The target is the regulatory protein RecX from Oceanospirillales.

Target sequence: MFENESAAKNAAIYLLARREHSRKELKEKLIARSELIDLDIVLDELIERGYQSDQRFTESFIRMRASQGQGLIKIRFELQRKGVNSELIASAFEAAEIDWFELAADRYKRKYKAALLANDYKERAKRMRFMSQRGFNSEQIGYAIAAADESD

Starting minibinder sequence: MTSKEKMDPLEKLLKIRIEHPDASSKELMRYLRKQMVKEGQKELYEQAYEVFEKGGIFFLDKFLYN

The predicted pose of the binder on its target:
Amino acid sequence: MFENESAAKNAAIYLLARREHSRKELKEKLIARSELIDLDIVLDELIERGYQSDQRFTESFIRMRASQGQGLIKIRFELQRKGVNSELIASAFEAAEIDWFELAADRYKRKYKAALLANDYKERAKRMRFMSQRGFNSEQIGYAIAAADESD
Amino acid sequence: MTSKEKMDPLEKLLKIRIEHPDASSKELMRYLRKQMVKEGQKELYEQAYEVFEKGGIFFLDKFLYN
Repeated sequence: MFENESAAKNAAIYLLARREHSRKELKEKLIARSELIDLDIVLDELIERGYQSDQRFTESFIRMRASQGQGLIKIRFELQRKGVNSELIASAFEAAEIDWFELAADRYKRKYKAALLANDYKERAKRMRFMSQRGFNSEQIGYAIAAADESD
Repeated sequence: MTSKEKMDPLEKLLKIRIEHPDASSKELMRYLRKQMVKEGQKELYEQAYEVFEKGGIFFLDKFLYN
């Protein structure tokens, strides 16, 4: 249990020094130890000082998840769960300048080395489900499959 | 003794991370060491390094309350 606001602030700074956090994620990590203090006052101070930023968190999160081959739909959903507002999410995706179609093509080719046979609708559906679960939309998935077939 | 000399090593590391968003943890610690040695705080850096590499928040609390 944090005995004062300074103890909670030091714990928050430790977490932020290791990586970016959203305000919501940081609050969730500290709230159980914060019954004796006002955690919102601590978090608001860290935001004012520029130590915590949902914008920096969002930019960092997008780059990391895209580099792991995740699609925009899944990344947006995860950012929403992290408490980042819709306007900031949209702005960050625009600023990232990621080619989601080529990302989908790269991810598909990395996963599937064997060609997709004509009329193997079961395998096609399986591949589409994998790509959809990674967060790519139907247009991106169609592009990825078509691009892979062309280079065969 | 100035307020700059009492600046938390974790706050320095945090500021360095913000300034170098693509840097590895190893690069960030190298920047921190450079800054703290230049400021005459080599011994404080060595204490912070041990705490950070161990990852213990409660040990950090003791460091900050000296």

Every structure and binding outcome here comes from prediction rather than measurement.

## Mutant 1

With R17D, F52W, L60P and D61S, predicted binding gets far worse than for the starting design. The binder's R17 originally lies against target A17 and R19 and hydrogen-bonds to the backbone of A17, while its L60 rests on target Y14. Binder F52 and D61 only graze the target.

The mutant has no reliable placement. Aspartate may be too short to stand in for arginine, and proline may distort helix 4, but their effects can't be separated. The start remains the working design.

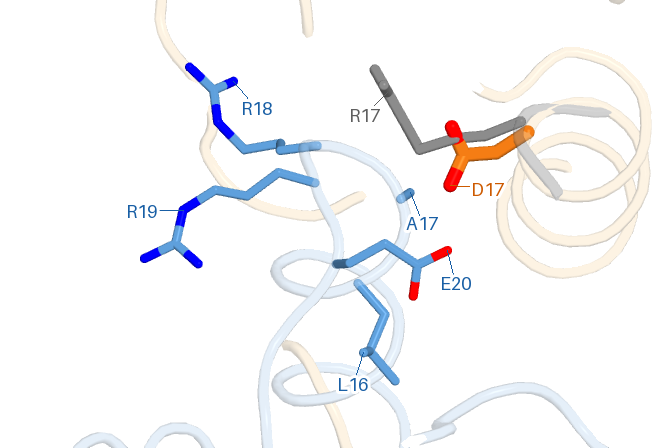
R17D overlaid on the starting pose, with the old side chain gray, the new one orange and target L16, A17, R18, R19 and E20 blue. These views use one predicted model apiece and draw its polar contacts as dashes; a bond that most other predictions lack is treated as absent in the text.

## Mutant 2

L14Y versus the working design: a large advantage to the working design in predicted binding. L14, on binder helix 1, sits against a hydrophobic patch formed by target L16, A17 and Y51. Tyrosine alone is enough to leave the complex without a convincing pose, probably because its rigid, polar-tipped ring fits poorly there.

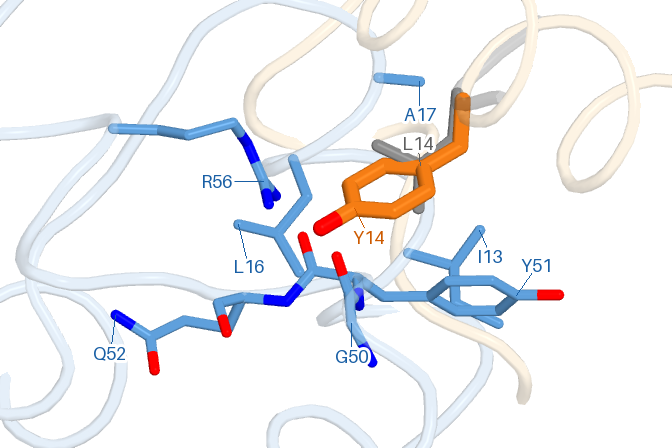
L14Y overlaid on the starting pose, near target I13, L16, A17 and Y51.

## Mutant 3

Per the model, combining L10M, K15V, R17E and F52Q probably impairs recognition of the target severely. In the working design, binder L10 leans on target Y14, and binder K15 on target Y51. No dependable pose shows what becomes of these contacts. Valine has less reach than lysine, and glutamate reverses the charge at position 17, so either could contribute.

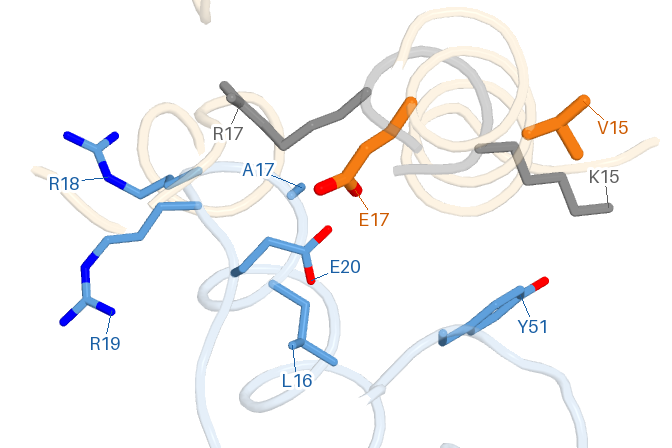
R17E and K15V overlaid on the starting pose, near target A17, R19, E20 and Y51.

## Mutant 4

F58M is predicted to be highly favorable for binding. F58, on binder helix 4, has no consistent contact with the target, and methionine only brushes target R33, so direct contact doesn't explain the gain.

The new interactions appear on helix 3. Binder V51 now packs against target Y14 and forms a backbone hydrogen bond with it, and binder F52 forms one with target R18. A slimmer, more flexible side chain may let this part of the binder settle closer. F58M joins the working design.

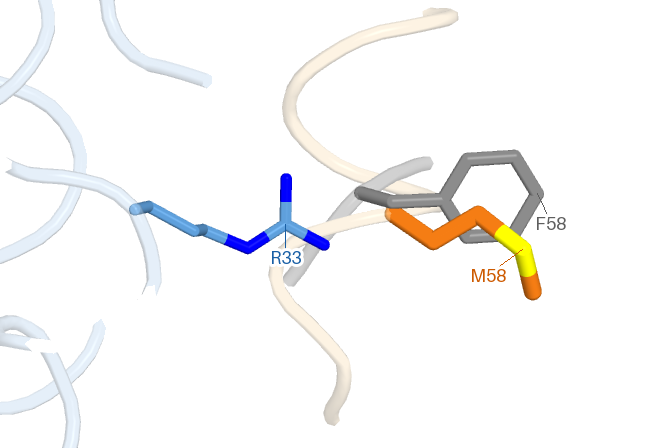
F58M beside target R33, with the old binder overlaid on the new pose.

## Mutant 5

Against the working design, the set M7R, L14V, V51A and F52Y likely loses heavily on predicted binding. Valine at binder position 14 keeps target L16, A17 and Y51 but no longer reaches I13, and alanine at 51 lets go of target Y14. The new R7 hydrogen-bonds to target N10 but brings its positive charge near target K9.

Binder Y52 preserves the contacts with target R18, while binder E11 loses its hydrogen bond to target Y51. Thinner packing and charge repulsion are both plausible costs.

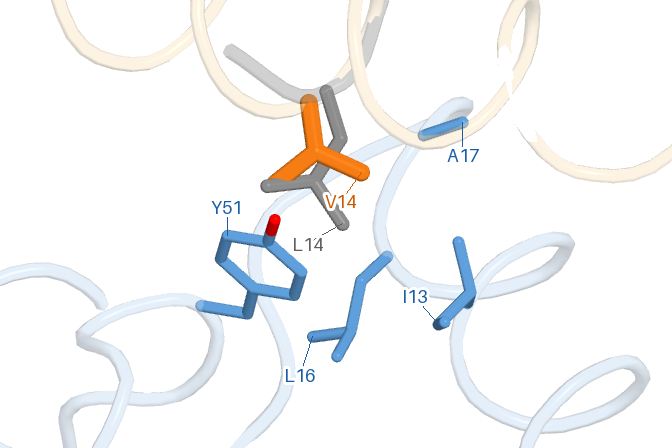
L14V among target I13, L16, A17 and Y51.

## Mutant 6

When it comes to K15Y, I18D, I57D and D61W, modelled binding gets far worse. In the working design, binder I57 nestles against target F2, A11 and R33, and binder I18 lies along target R56. Binder D61 forms a salt bridge with target R33.

The mutant can't be placed with confidence. Swapping both isoleucines for aspartate puts charge where there was hydrophobic packing, which may be costly, though the new aromatic rings could matter too.

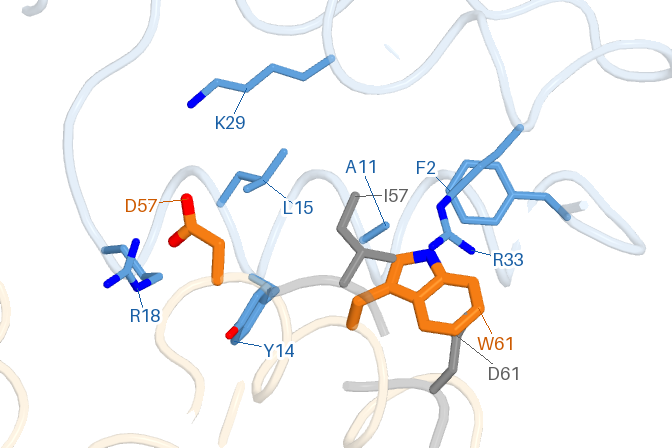
I57D and D61W overlaid on the working pose, near target F2, A11, Y14 and R33.

## Mutant 7

R17D alone versus the working design: predicted binding strongly favors the working design. Binder R17 now hydrogen-bonds to the backbone of target L16, lies against R19 and E20, and forms a salt bridge with E20, despite the like charge of target R56 nearby.

With aspartate, no trustworthy pose emerges. The likely reason is that a short, negative side chain can't donate that hydrogen bond and would repel target E20.

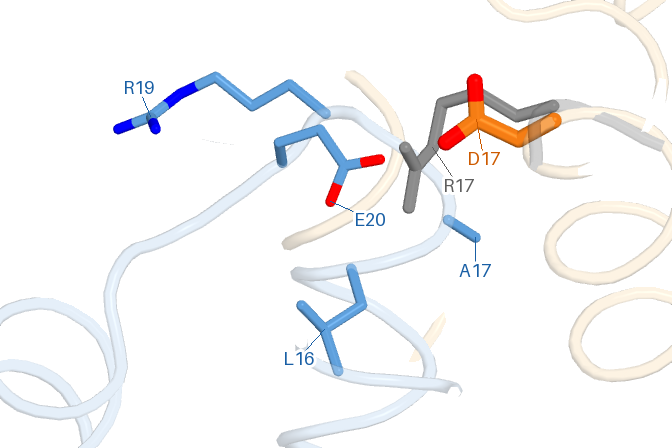
R17D overlaid on the working pose, near target L16, A17, R19 and E20.

## Mutant 8

Per the model, E11M, L14M, R17H and K54Y together probably do serious harm to recognition. Binder E11 normally forms a salt bridge with target R49 and a hydrogen bond with target Y51, a role methionine is poorly equipped for. Histidine at 17 is shorter than arginine and mostly uncharged. Losing these polar links could explain why the mutant has no clear placement, so the result says little about L14M or K54Y individually.

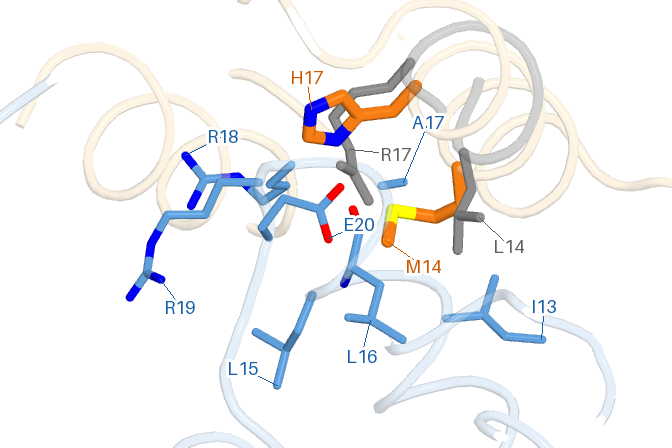
L14M and R17H overlaid on the working pose, near target I13, L16, A17 and E20.

## Mutant 9

The combination of L14V, V51A, I57R and M58G is very unfavorable for computed binding. As in mutant 5, binder V14 falls short of target I13, and binder A51 loses hold of target Y14. Arginine at 57 keeps none of isoleucine's packing, and glycine at 58 may loosen helix 4. The shared substitutions make lost hydrophobic contact a reasonable suspect, though neither is tested alone.

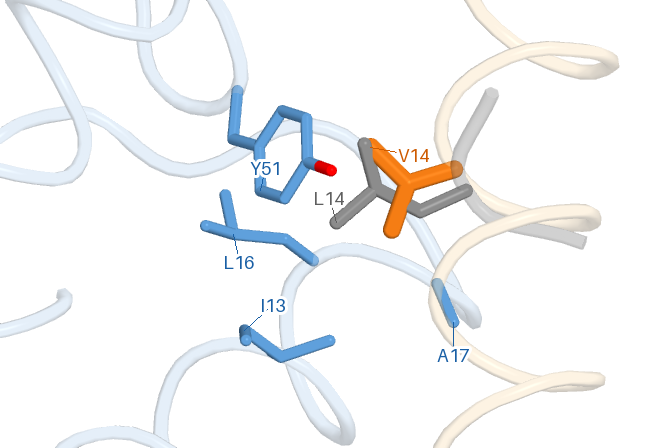
L14V beside target I13, L16, A17 and Y51.

## Mutant 10

Against the working design, a mutant with M7T, K15L, G56Y and L60V is expected to lose on binding by a wide margin. Threonine at 7 drops methionine's contacts with target N10 and I13, while leucine at 15 still meets target Y51. In the binder's loop, G56Y removes a backbone hydrogen bond to target Y14, and L60V gives up packing on target A11 and Y14.

The pose shifts, and binder V51 also parts from target Y14. Much of the damage therefore seems to center on that tyrosine.

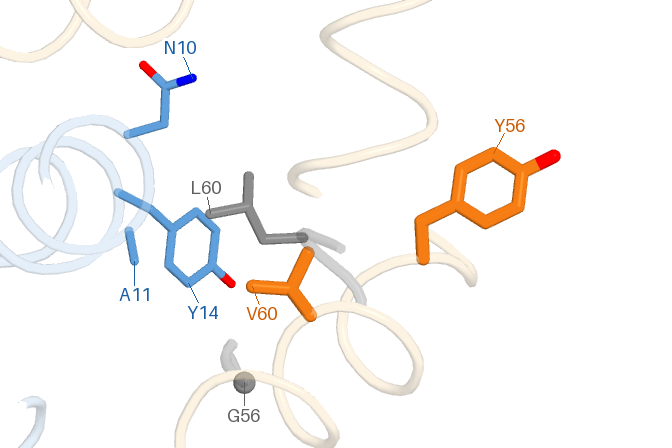
L60V and G56Y with target N10, A11 and Y14.

## Mutant 11

With L10Y, R17M, V51L and G55I, predicted binding gets much worse. Binder L10, V51 and G55 all contact target Y14 in the working design, and each becomes bulkier. Methionine at 17 also lacks the charge to pair with target E20. Crowding and a lost salt bridge are plausible causes, but there is no reliable pose in which to check them.

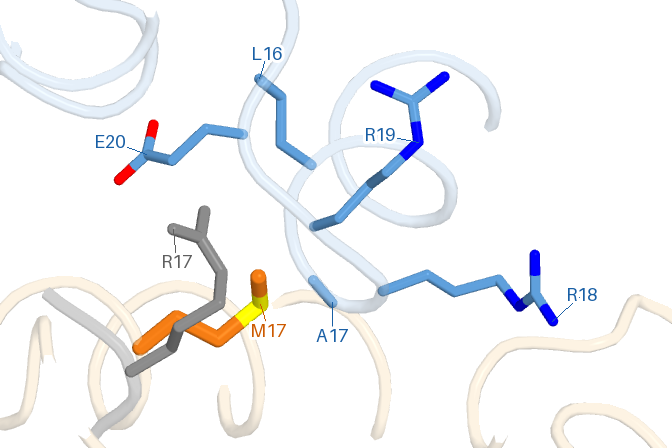
R17M overlaid on the working pose, near target L16, A17, R19 and E20.

## Mutant 12

G55F versus the working design: a large advantage to the working design in modelled binding. G55, in the loop between binder helices 3 and 4, makes a backbone hydrogen bond to target Y14. Phenylalanine loses it and finds no stable contact of its own. The binder shifts, breaking its V51 contacts with target Y14 and its F52 hydrogen bond to target R18. Glycine probably permits a turn or close approach that a large side chain can't.

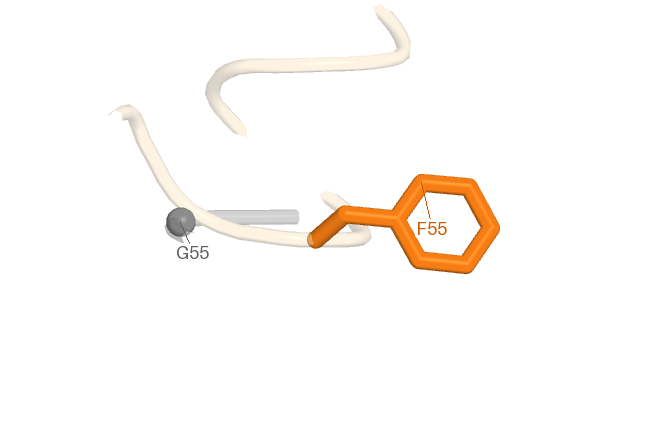
G55F with the old binder overlaid on the new pose and no target residue close enough to draw.

## Mutant 13

Per the model, the set E11F, I18M, D22E and L64F probably weakens recognition sharply. Phenylalanine at 11 can't reproduce glutamate's polar links to target R49 and Y51. The other substitutions alter binder I18 against target R56, binder L64 against target N10, and binder D22, which only skims target R63. E11F is the most drastic chemical change, but with no settled pose the cause stays open.

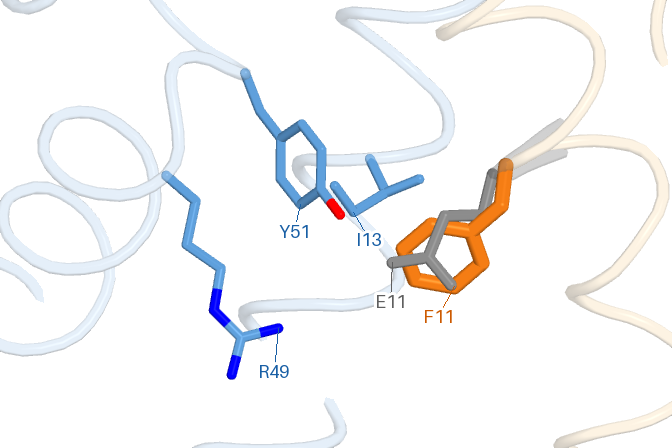
E11F with target I13, R49 and Y51.

## Mutant 14

Together, L14M, R17D, P21E and G55F are strongly unfavorable for predicted binding, and the placement is again uncertain. R17D removes the arginine that pairs with target E20, and G55F replaces a glycine that bonds to target Y14. Each is very damaging alone, so there is no need to blame L14M or the peripheral P21E.

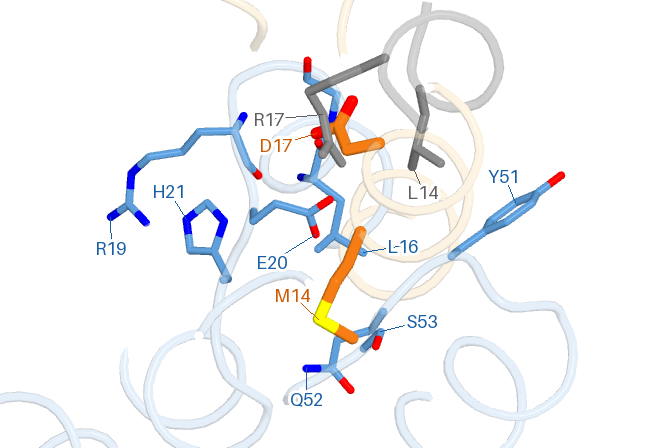
R17D and L14M overlaid on the working pose, near target L16, A17, E20 and Y51.

## Mutant 15

Against the working design, the combination of P9I, L14M, E19A and D61L likely wins on predicted binding. Methionine at 14 covers the same patch as leucine, target I13, L16, A17 and Y51, while binder positions 9 and 19 stay out of steady contact. Position 61 trades a salt bridge with target R33 for leucine packing against target Y14, A17 and R18.

The pose shifts. Binder V51 loses target Y14, and binder F52 loses its hydrogen bond to target R18. In exchange, binder I18, M58 and Y65 gain packing on target Y51, R18 and N10, respectively. A more hydrophobic face on helix 4 may drive the gain, though no substitution is isolated. All four enter the working design.

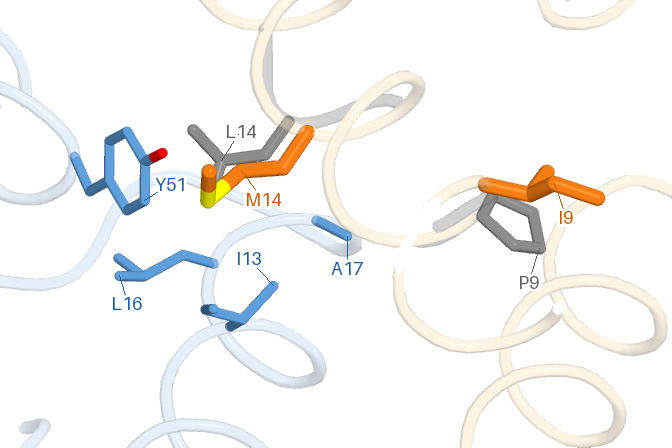
L14M and P9I, with target I13, L16, A17 and Y51.

## Mutant 16

When it comes to M14L, K26E, M58F and K62F, predicted binding stays about where it was. Leucine at 14 loses target I13 but keeps the rest of the patch, and binder R17 gains a hydrogen bond to the backbone of target A17. Position 26 remains out of contact, and 62 still only grazes target Y14.

Phenylalanine at 58 rests on target R18 just as methionine does, suggesting that methionine's earlier advantage depends on the pose or its neighbors. The working design is unchanged.

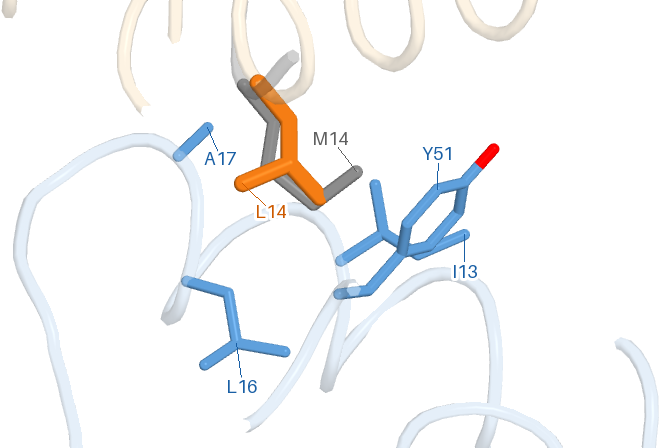
M14L among target I13, L16, A17 and Y51.

## Mutant 17

M14F versus the working design: computed binding heavily favors the working design. The ring still meets target L16, A17 and Y51 but loses I13. Since leucine also misses target I13 in mutant 16, the disturbance to its neighbors may matter more. Binder E11 stops packing on target I13, and binder R17 on target R19 and E20. As with tyrosine, an aromatic ring seems too bulky for this spot.

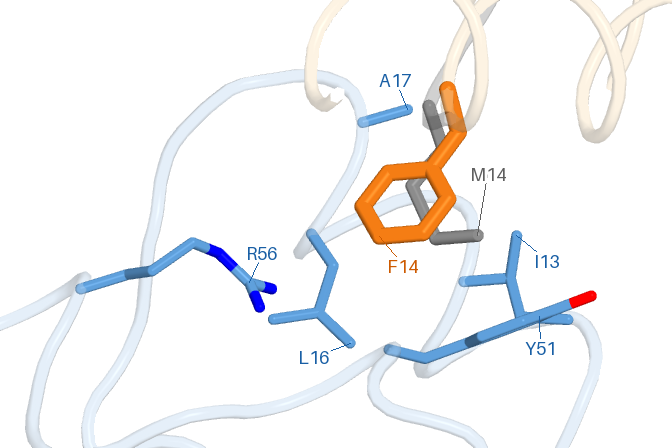
M14F among target I13, L16, A17, Y51 and R56.

## What the predictions favor

The best-ranked design is mutant 15, which carries P9I, L14M, E19A, F58M and D61L. It has a confidently modelled interface and is predicted to bind far better than the start.

Final sequence: MTSKEKMDILEKLMKIRIAHPDASSKELMRYLRKQMVKEGQKELYEQAYEVFEKGGIMFLLKFLYN

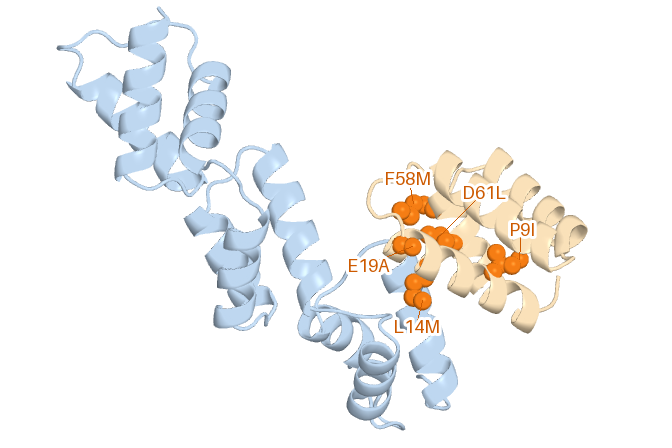
The final complex, with the target pale blue, the binder pale orange and side chains that differ from the start as orange spheres.

On binder helix 1, the predictions favor methionine or leucine at 14, against the patch around target L16, A17 and Y51. Beside it they favor arginine at 17, reaching target E20 and the backbone of L16. Glutamate at 11 hydrogen-bonds to target Y51, though its value is never tested alone. Binder M7, L10, K15 and I18 extend the packing along this helix.

On helix 4, the best design offers a largely hydrophobic face. Leucine at 61 lies across target Y14, A17 and R18, and tyrosine at 65 meets target N10, A11 and Y14. Methionine at 58 rests on target R18, where phenylalanine also appears tolerated in this pose.

The clearest things to avoid are aromatic rings at 14, aspartate at 17 and, at least while the binder's loop contacts target Y14, phenylalanine in place of glycine at 55. Shrinking or charging the hydrophobic contact residues also looks unfavorable, although that evidence comes only from combined substitutions.